The target is a WYL domain-containing protein from the Parcubacteria group of bacteria, and the sequence here may be just one domain of it.

Target sequence: MSKCKYKNMNYTTLETIKKAGRSRIILRIIYTEKDGVNEGWRHIEPYSLSGDGNNYALFAWDIEKGGIRRFTLSRIDDVELTAKTFIPRYPVEIL

The binder is a 120-residue nanobody, numbered sequentially rather than by an antibody scheme.

Starting design: QVQLQESGGGLVQPGGSLRLSCAASGSTSGIYWMGWYRQAPGKQREQVATISNSGRPLYADSVKGRFTISRDNAKNTVYLQMNSLKPEDTAVYYCNAIDFLGDSDARESWGQGTQVTVSS

Predicted structure:
């Protein structure tokens, strides 16, 4: 299916993230930075979703960069479950 | 910027208890996680317990069942109740806060540390 969909609050993306949080599954994502840079697939450990009106955020550990980040959901271009699980570094609140 | 102040450390016998406190001040509205880390001489700093702004805790395996983290959001204060203390719990305990007032990477704030010594 084409990725030419609206990017705010993508239902499939949100459900994939929720499944990963509940089951402690490492996700891979394609993310467009605020400046437009896209570095391809990268792996994250999802911890929390927080919404403020139209500005949902995913708080996750970026495995390649070695740090916790705030990812804006509307800039997550694609998300996939992996076959790997993670040991939480922070409380997982995606239930 | 967030400032953190620990208190409650001290000297205690094995099997004893201590309660650590950490009060946050400054720009506290963006704090998402608070927690406790510890560092013994010659060792790397290690996570002890972390608590989310909703009160969900996470513990290191070595302290599960003995330590309890809690949070008073009205006071911007996190507590660590330490029971059944062992000599291997001896360390400087550091309070940590993680906030996201920026758009991307987390910002970490650390306290100055409080010494906990468990000795006969």
């Amino acid at each position: 299916m084409s990725k030419c969909k609206y990017k705010n609050m993508n239902y499939t993306t949100l459900e994939t993230i929720k499944k990963a949080g509940r089951s402690r599954i490492i996700l891979r994502i394609i993310y467009t930075e605020k400046d437009g840079v896209n570095e391809g697939w990268r792996h994250i450990e999802p911890y929390s979703l927080s919404g403020d009106g139209n500005n949902y955020a995913l708080f996750a550990w970026d495995i390649e960069k070695g740090g916790i980040r705030r990812f804006t959901l509307s800039r997550i271009d694609d998300v996939e479950l992996t076959a790997k699980t993670f040991i939480p570094r922070y409380p997982v609140e995606i239930l | 910027q967030v400032q953190l102040q620990e208190s409650g450390g001290g000297l205690v016998q094995p099997g004893g208890s201590l309660r650590l406190s950490c009060a946050a001040s400054g720009s506290t509205s963006g704090i998402y996680w608070m927690g406790w880390y510890r560092q013994a001489p010659g060792k790397q700093r290690e996570q002890v317990a972390t608590i989310s702004n909703s009160g969900r805790p996470l513990y290191a395996d070595s302290v599960k069942g003995r330590f309890t983290i809690s949070r008073d959001n009205a006071k911007n204060t996190v507590y660590l109740q330490m029971n059944s203390l062992k000599p291997e719990d001896t360390a400087v305990y550091y309070c940590n806060a993680i906030d996201f007032l920026g758009d991307s990477d987390a910002r970490e704030s650390w306290g100055q540390g409080t010494q906990v010594t468990v000795s006969s």

The site on the target has a strand portion (Tyr47, Ser48, Phe59 and Ile68 to Arg70) and a loop portion (Pro88 to Glu93, plus Leu95). The binder's CDR1 and CDR3 mainly face the strands, while CDR2 faces the loop. All structures and binding changes here are computed predictions, not observations. Each mutant is made from, and compared with, the best design so far, called the working design.

## Mutant 1: Leu58Tyr

Leu58Tyr in the binder is expected to lower affinity for the target sharply. In CDR2, Leu58 lies along the target's Pro88, Arg89, Tyr90 and Pro91. Tyrosine keeps only Pro91 from that stretch and meets Glu93 instead. The larger, rigid ring probably cannot settle where leucine does.

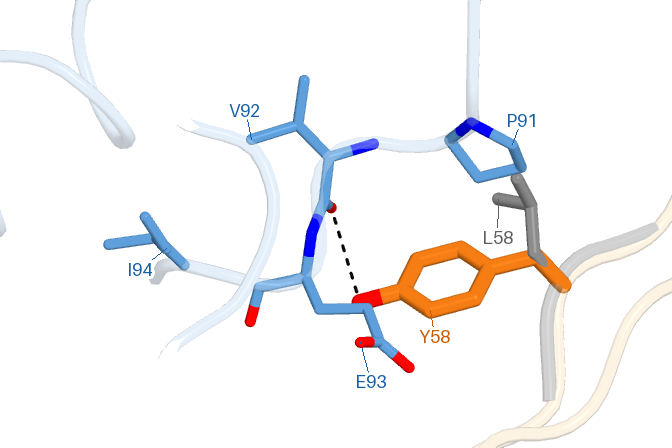
Leu58Tyr near target Pro91 and Glu93, with the old binder laid onto the new pose, the old side chain gray, the new one orange and target residues blue. Each close-up shows one of several predicted models, with close polar atoms joined by dashes; the text goes by what most predictions agree on, which may be fewer bonds.

## Mutant 2: Asp105Glu

Following Asp105Glu, the binder is predicted to bind about as tightly as the working design. Asp105, in CDR3, only grazes the target's Ile68 and Arg69. Glutamate carries the same charge farther out, yet merely brushes Arg69.

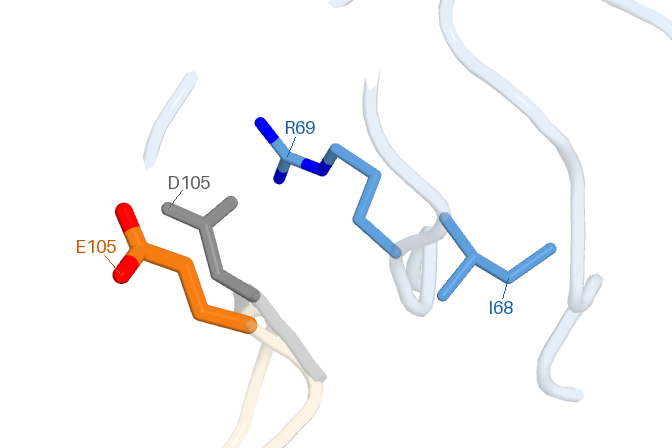
Asp105Glu beside target Ile68 and Arg69.

## Mutant 3: Asp105Ser

The binder bearing Asp105Ser performs much like the working design in the model. Serine drops the charge and makes no lasting contact with the target, suggesting that aspartate's light touch on Ile68 and Arg69 is worth little.

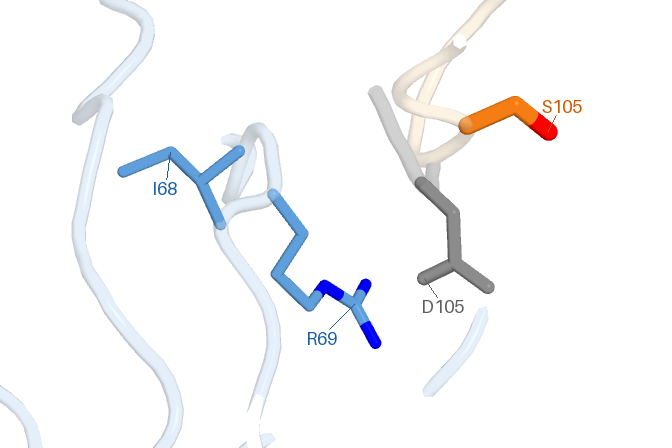
Asp105Ser with target Ile68 and Arg69.

## Mutant 4: Asp103Gln

For Asp103Gln, predicted affinity is similar to that of the working design. Asp103, also in CDR3, forms salt bridges with the target's Arg70 and Arg75, whereas neutral glutamine just skims Arg70. Water may offset much of what these charge pairs offer, as it often does at protein surfaces.

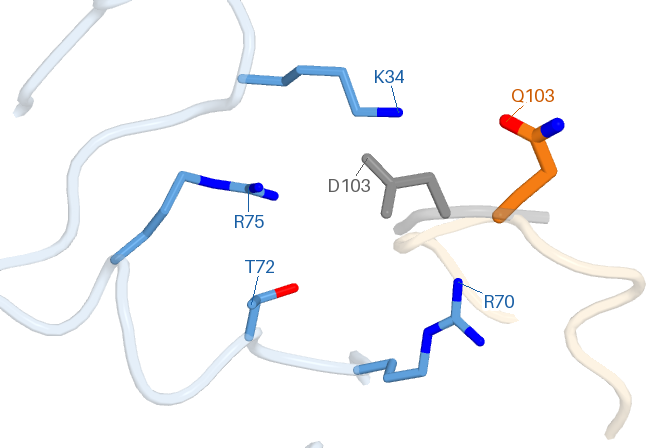
Asp103Gln near target Arg70 and Arg75.

## Mutant 5: Leu58Met

With Leu58Met, the binder is expected to bind less tightly. Methionine covers the same target stretch as leucine, Pro88 through Pro91, so the contacts do not explain the loss. Taken with the tyrosine result, it suggests that leucine's compact, branched shape matters here.

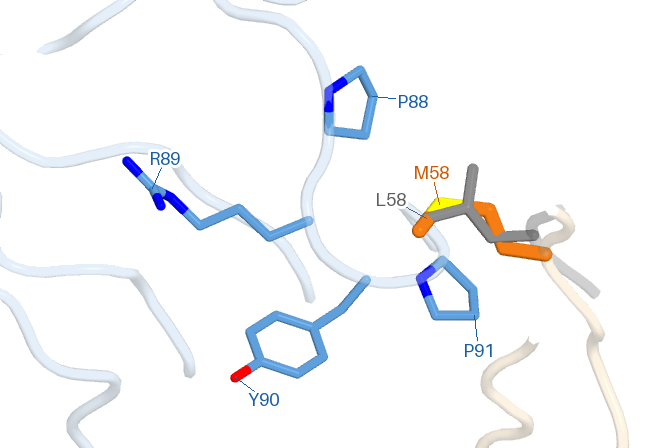
Leu58Met along target Pro88 to Pro91.

## Mutant 6: Ser104Trp

Ser104Trp is expected to reduce affinity. Ser104 in CDR3 makes a backbone-to-backbone hydrogen bond with the target's Arg70. Tryptophan loses it and only glances off target Glu33, Arg69, Arg70 and Arg75.

Elsewhere, binder Asp103 loses its salt bridge to Arg70, Ala106 its backbone bond to Ile68, and Tyr32 its contact with Phe59. The bulky ring probably pries CDR3 away from the target strand.

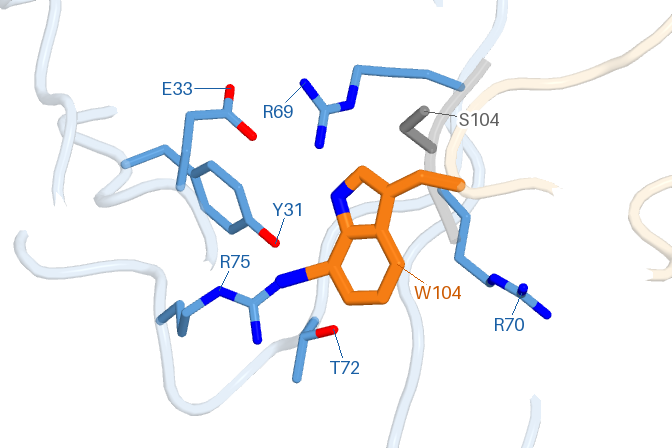
Ser104Trp among target Glu33, Arg69, Arg70 and Arg75.

## Mutant 7: Ser52Gly

Following Ser52Gly, the binder should bind about as tightly as before, according to the model. Ser52 in CDR2 hydrogen-bonds to the target's Glu93, while glycine has only marginal contact with Pro91 and Glu93. The bond appears dispensable, perhaps because binder Ser54 also engages Glu93.

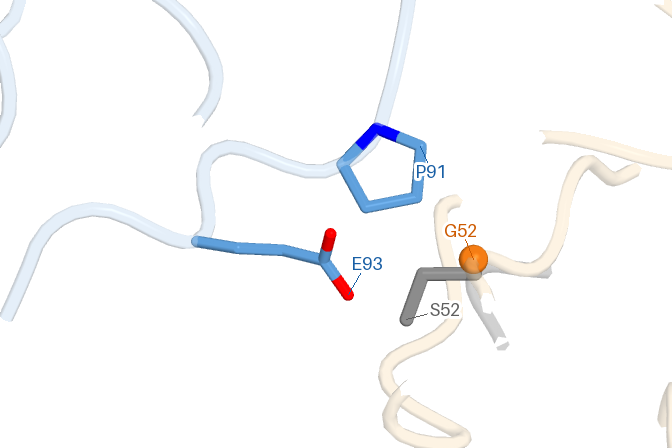
Ser52Gly beside target Pro91 and Glu93.

## Mutant 8: Phe100Trp

The binder bearing Phe100Trp is predicted to underperform the working design. In CDR3, either ring nestles against the target's Phe59, Ile68, Arg69 and Arg70. With tryptophan, however, binder Tyr32 leaves Phe59 and gains a hydrogen bond to Glu93, and binder Thr50 loses Pro91. The larger ring seems to fit at the expense of packing elsewhere.

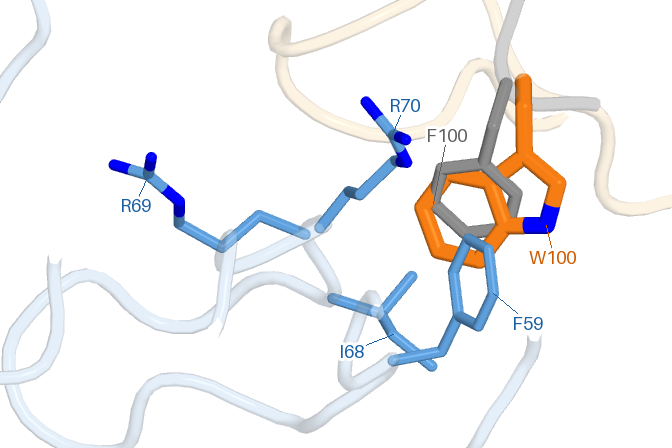
Phe100Trp against target Phe59 and Ile68 to Arg70.

## Mutant 9: Tyr32Asp

For Tyr32Asp, predicted affinity is far lower. Tyr32 in CDR1 hydrogen-bonds to the target's Ser48 and rests against both Ser48 and Phe59. Aspartate retains only faint contact with Phe59, and binder Thr50 again loses Pro91. A short, charged side chain is probably a poor substitute for a polar ring beside this aromatic surface.

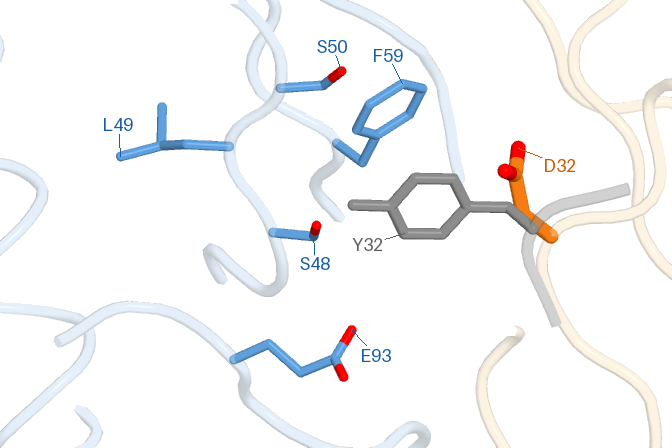
Tyr32Asp near target Ser48 and Phe59.

## Mutant 10: Ser54Ile

With Ser54Ile, the binder is expected to bind more weakly. The CDR2 serine hydrogen-bonds to the target's Glu93, but isoleucine can only lean against it. Replacing a hydroxyl with hydrocarbon likely leaves the carboxylate less well satisfied.

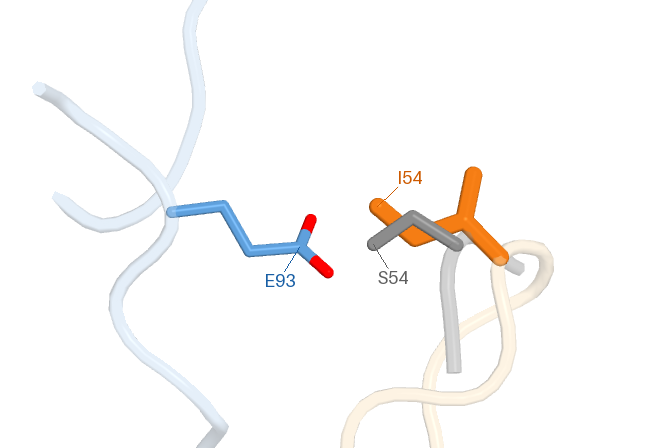
Ser54Ile next to target Glu93.

## Mutant 11: Tyr32His

Tyr32His is expected to raise affinity for the target. Histidine keeps the hydrogen bond to target Ser48 and the packing against Phe59, though it no longer presses against Ser48. Unlike aspartate, it remains a polar ring, and its smaller size may allow an easier fit than tyrosine's. This mutant becomes the working design.

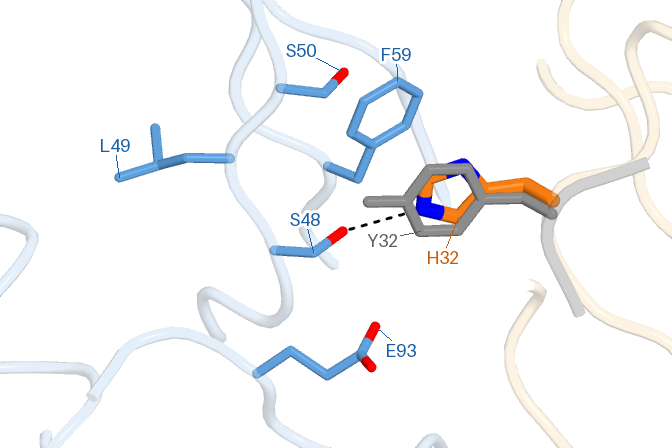
Tyr32His beside target Ser48 and Phe59.

## Mutant 12: Ser52Thr

Following Ser52Thr, the binder is predicted to bind less tightly than the working design. Threonine preserves the hydrogen bond to target Glu93 and adds packing against Pro91 and Glu93, while binder Arg56 gains a hydrogen bond to the Val92 backbone. These gains do not explain the result. Since glycine is tolerated, the extra methyl group may crowd a tight spot.

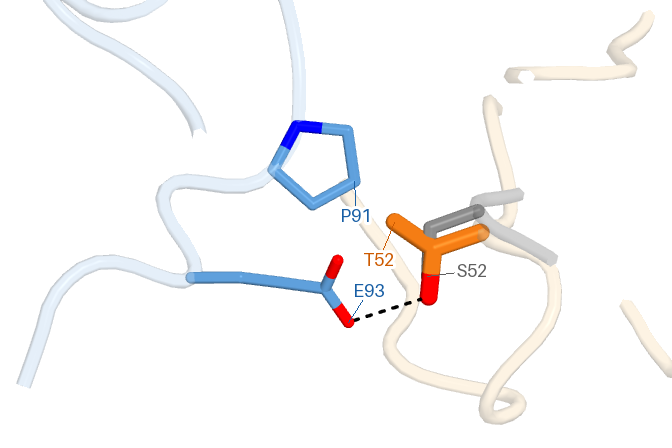
Ser52Thr against target Pro91 and Glu93.

## Mutant 13: Asp105Met

The binder bearing Asp105Met is computed to perform like the working design. In this background Asp105 forms a salt bridge with target Arg69, whereas methionine finds no stable partner. Binder Ser104 loses its backbone bond to Arg70, and Asp103 gains a backbone hydrogen bond involving Arg69. The changes may offset each other, and the charge again seems unnecessary.

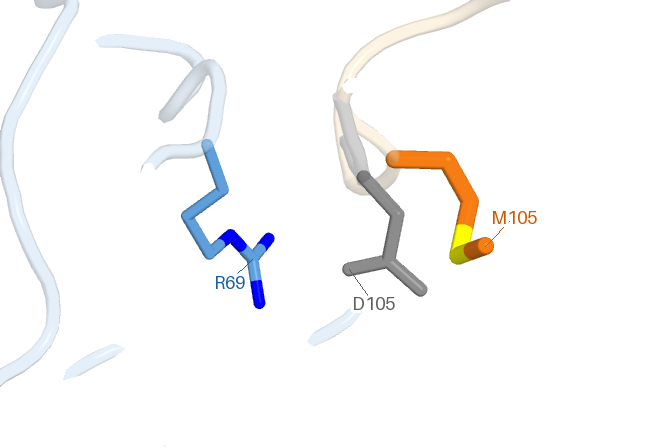
Asp105Met near target Arg69.

## Mutant 14: Ala106Gly

For Ala106Gly, predicted affinity is higher. Glycine gives up alanine's packing against target Ile68 but keeps the backbone-to-backbone hydrogen bond to it. Binder Ser104 now rests against Arg69, Arg56 bonds to the Val92 backbone, and Asp105 loses its salt bridge to Arg69. Glycine's flexibility may let CDR3 lie more comfortably along the strand. The edit joins Tyr32His in the working design.

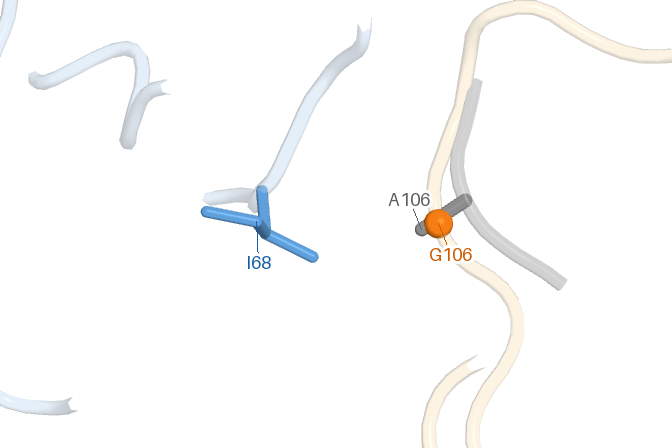
Ala106Gly beside target Ile68.

## Mutant 15: Asp105Met with Gly106

With Asp105Met in this new background, the binder is expected to bind about as tightly as the working design. Aspartate here only brushes target Ile68 and Arg69. Methionine settles against Gly67 and Arg69, and binder Trp33 picks up Pro91, yet the added contacts bring no clear benefit.

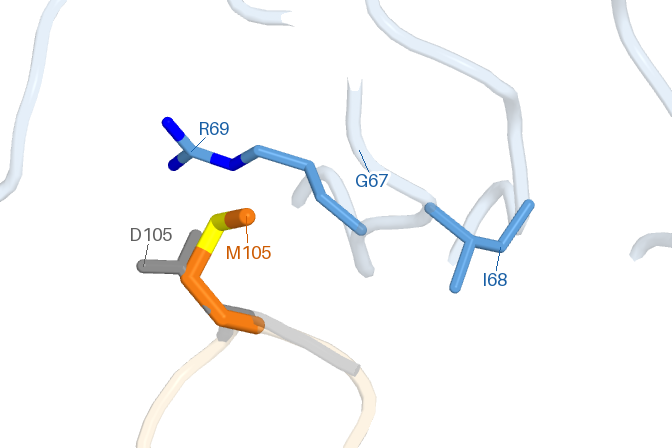
Asp105Met near target Gly67, Ile68 and Arg69.

## Mutant 16: Ser52Thr with Gly106

Ser52Thr in this background is expected to lower affinity. Threonine again keeps serine's bond to target Glu93 and presses against Pro91 and Glu93. This time binder Arg56 loses its bond to Val92. Because threonine fares worse whether that bond is gained or lost, crowding at position 52 is the more consistent inference.

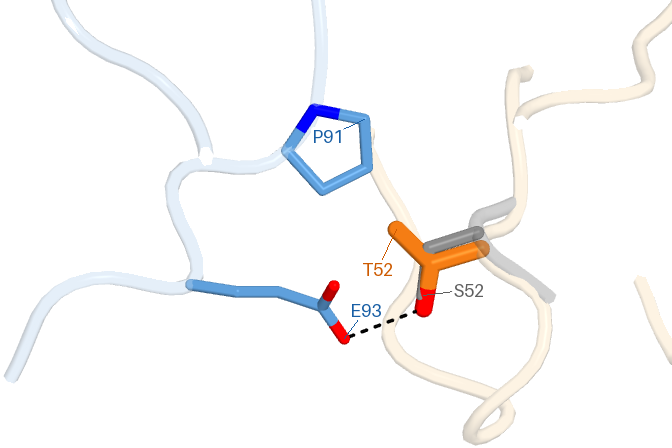
Ser52Thr beside target Pro91 and Glu93.

## What the target wants

The best design carries Tyr32His and Ala106Gly. It is predicted to bind far better than the starting design, with a confidently modelled interface.

Final design: QVQLQESGGGLVQPGGSLRLSCAASGSTSGIHWMGWYRQAPGKQREQVATISNSGRPLYADSVKGRFTISRDNAKNTVYLQMNSLKPEDTAVYYCNAIDFLGDSDGRESWGQGTQVTVSS

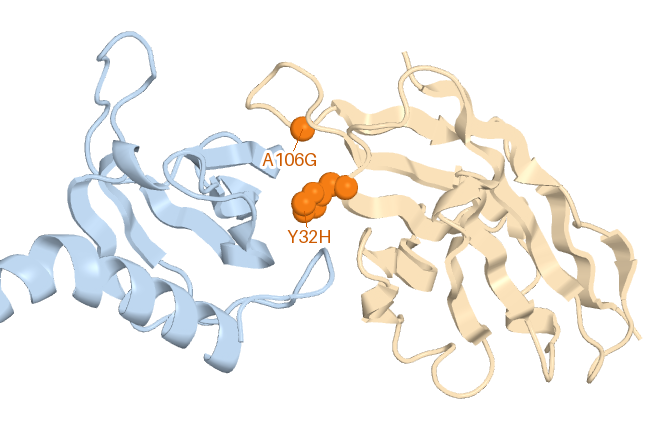
The final complex, with the target pale blue, the binder pale orange and the side chains that differ from the start as orange spheres.

On the target's strands, the predictions favor a compact polar ring at binder position 32, with histidine reaching Ser48 and Phe59, and phenylalanine at 100 against Phe59 and Ile68 to Arg70. They favor small residues, Ser104 and Gly106, where CDR3 pairs its backbone with target Arg70 and Ile68. Binder Trp33 and Ile98 also cover target Ile68 and Tyr90, though neither is varied here.

Along the target's loop, the predictions favor leucine at binder position 58 over Pro88 to Pro91, a hydrogen-bonding serine at 54 for Glu93, and serine or glycine at 52. Binder positions 103 and 105 appear not to need their charge.

The changes to avoid, by these predictions, are aspartate at 32, threonine at 52, isoleucine at 54, tyrosine or methionine at 58, and tryptophan at 100 or 104. In the model, this site rewards a close fit more than added bulk.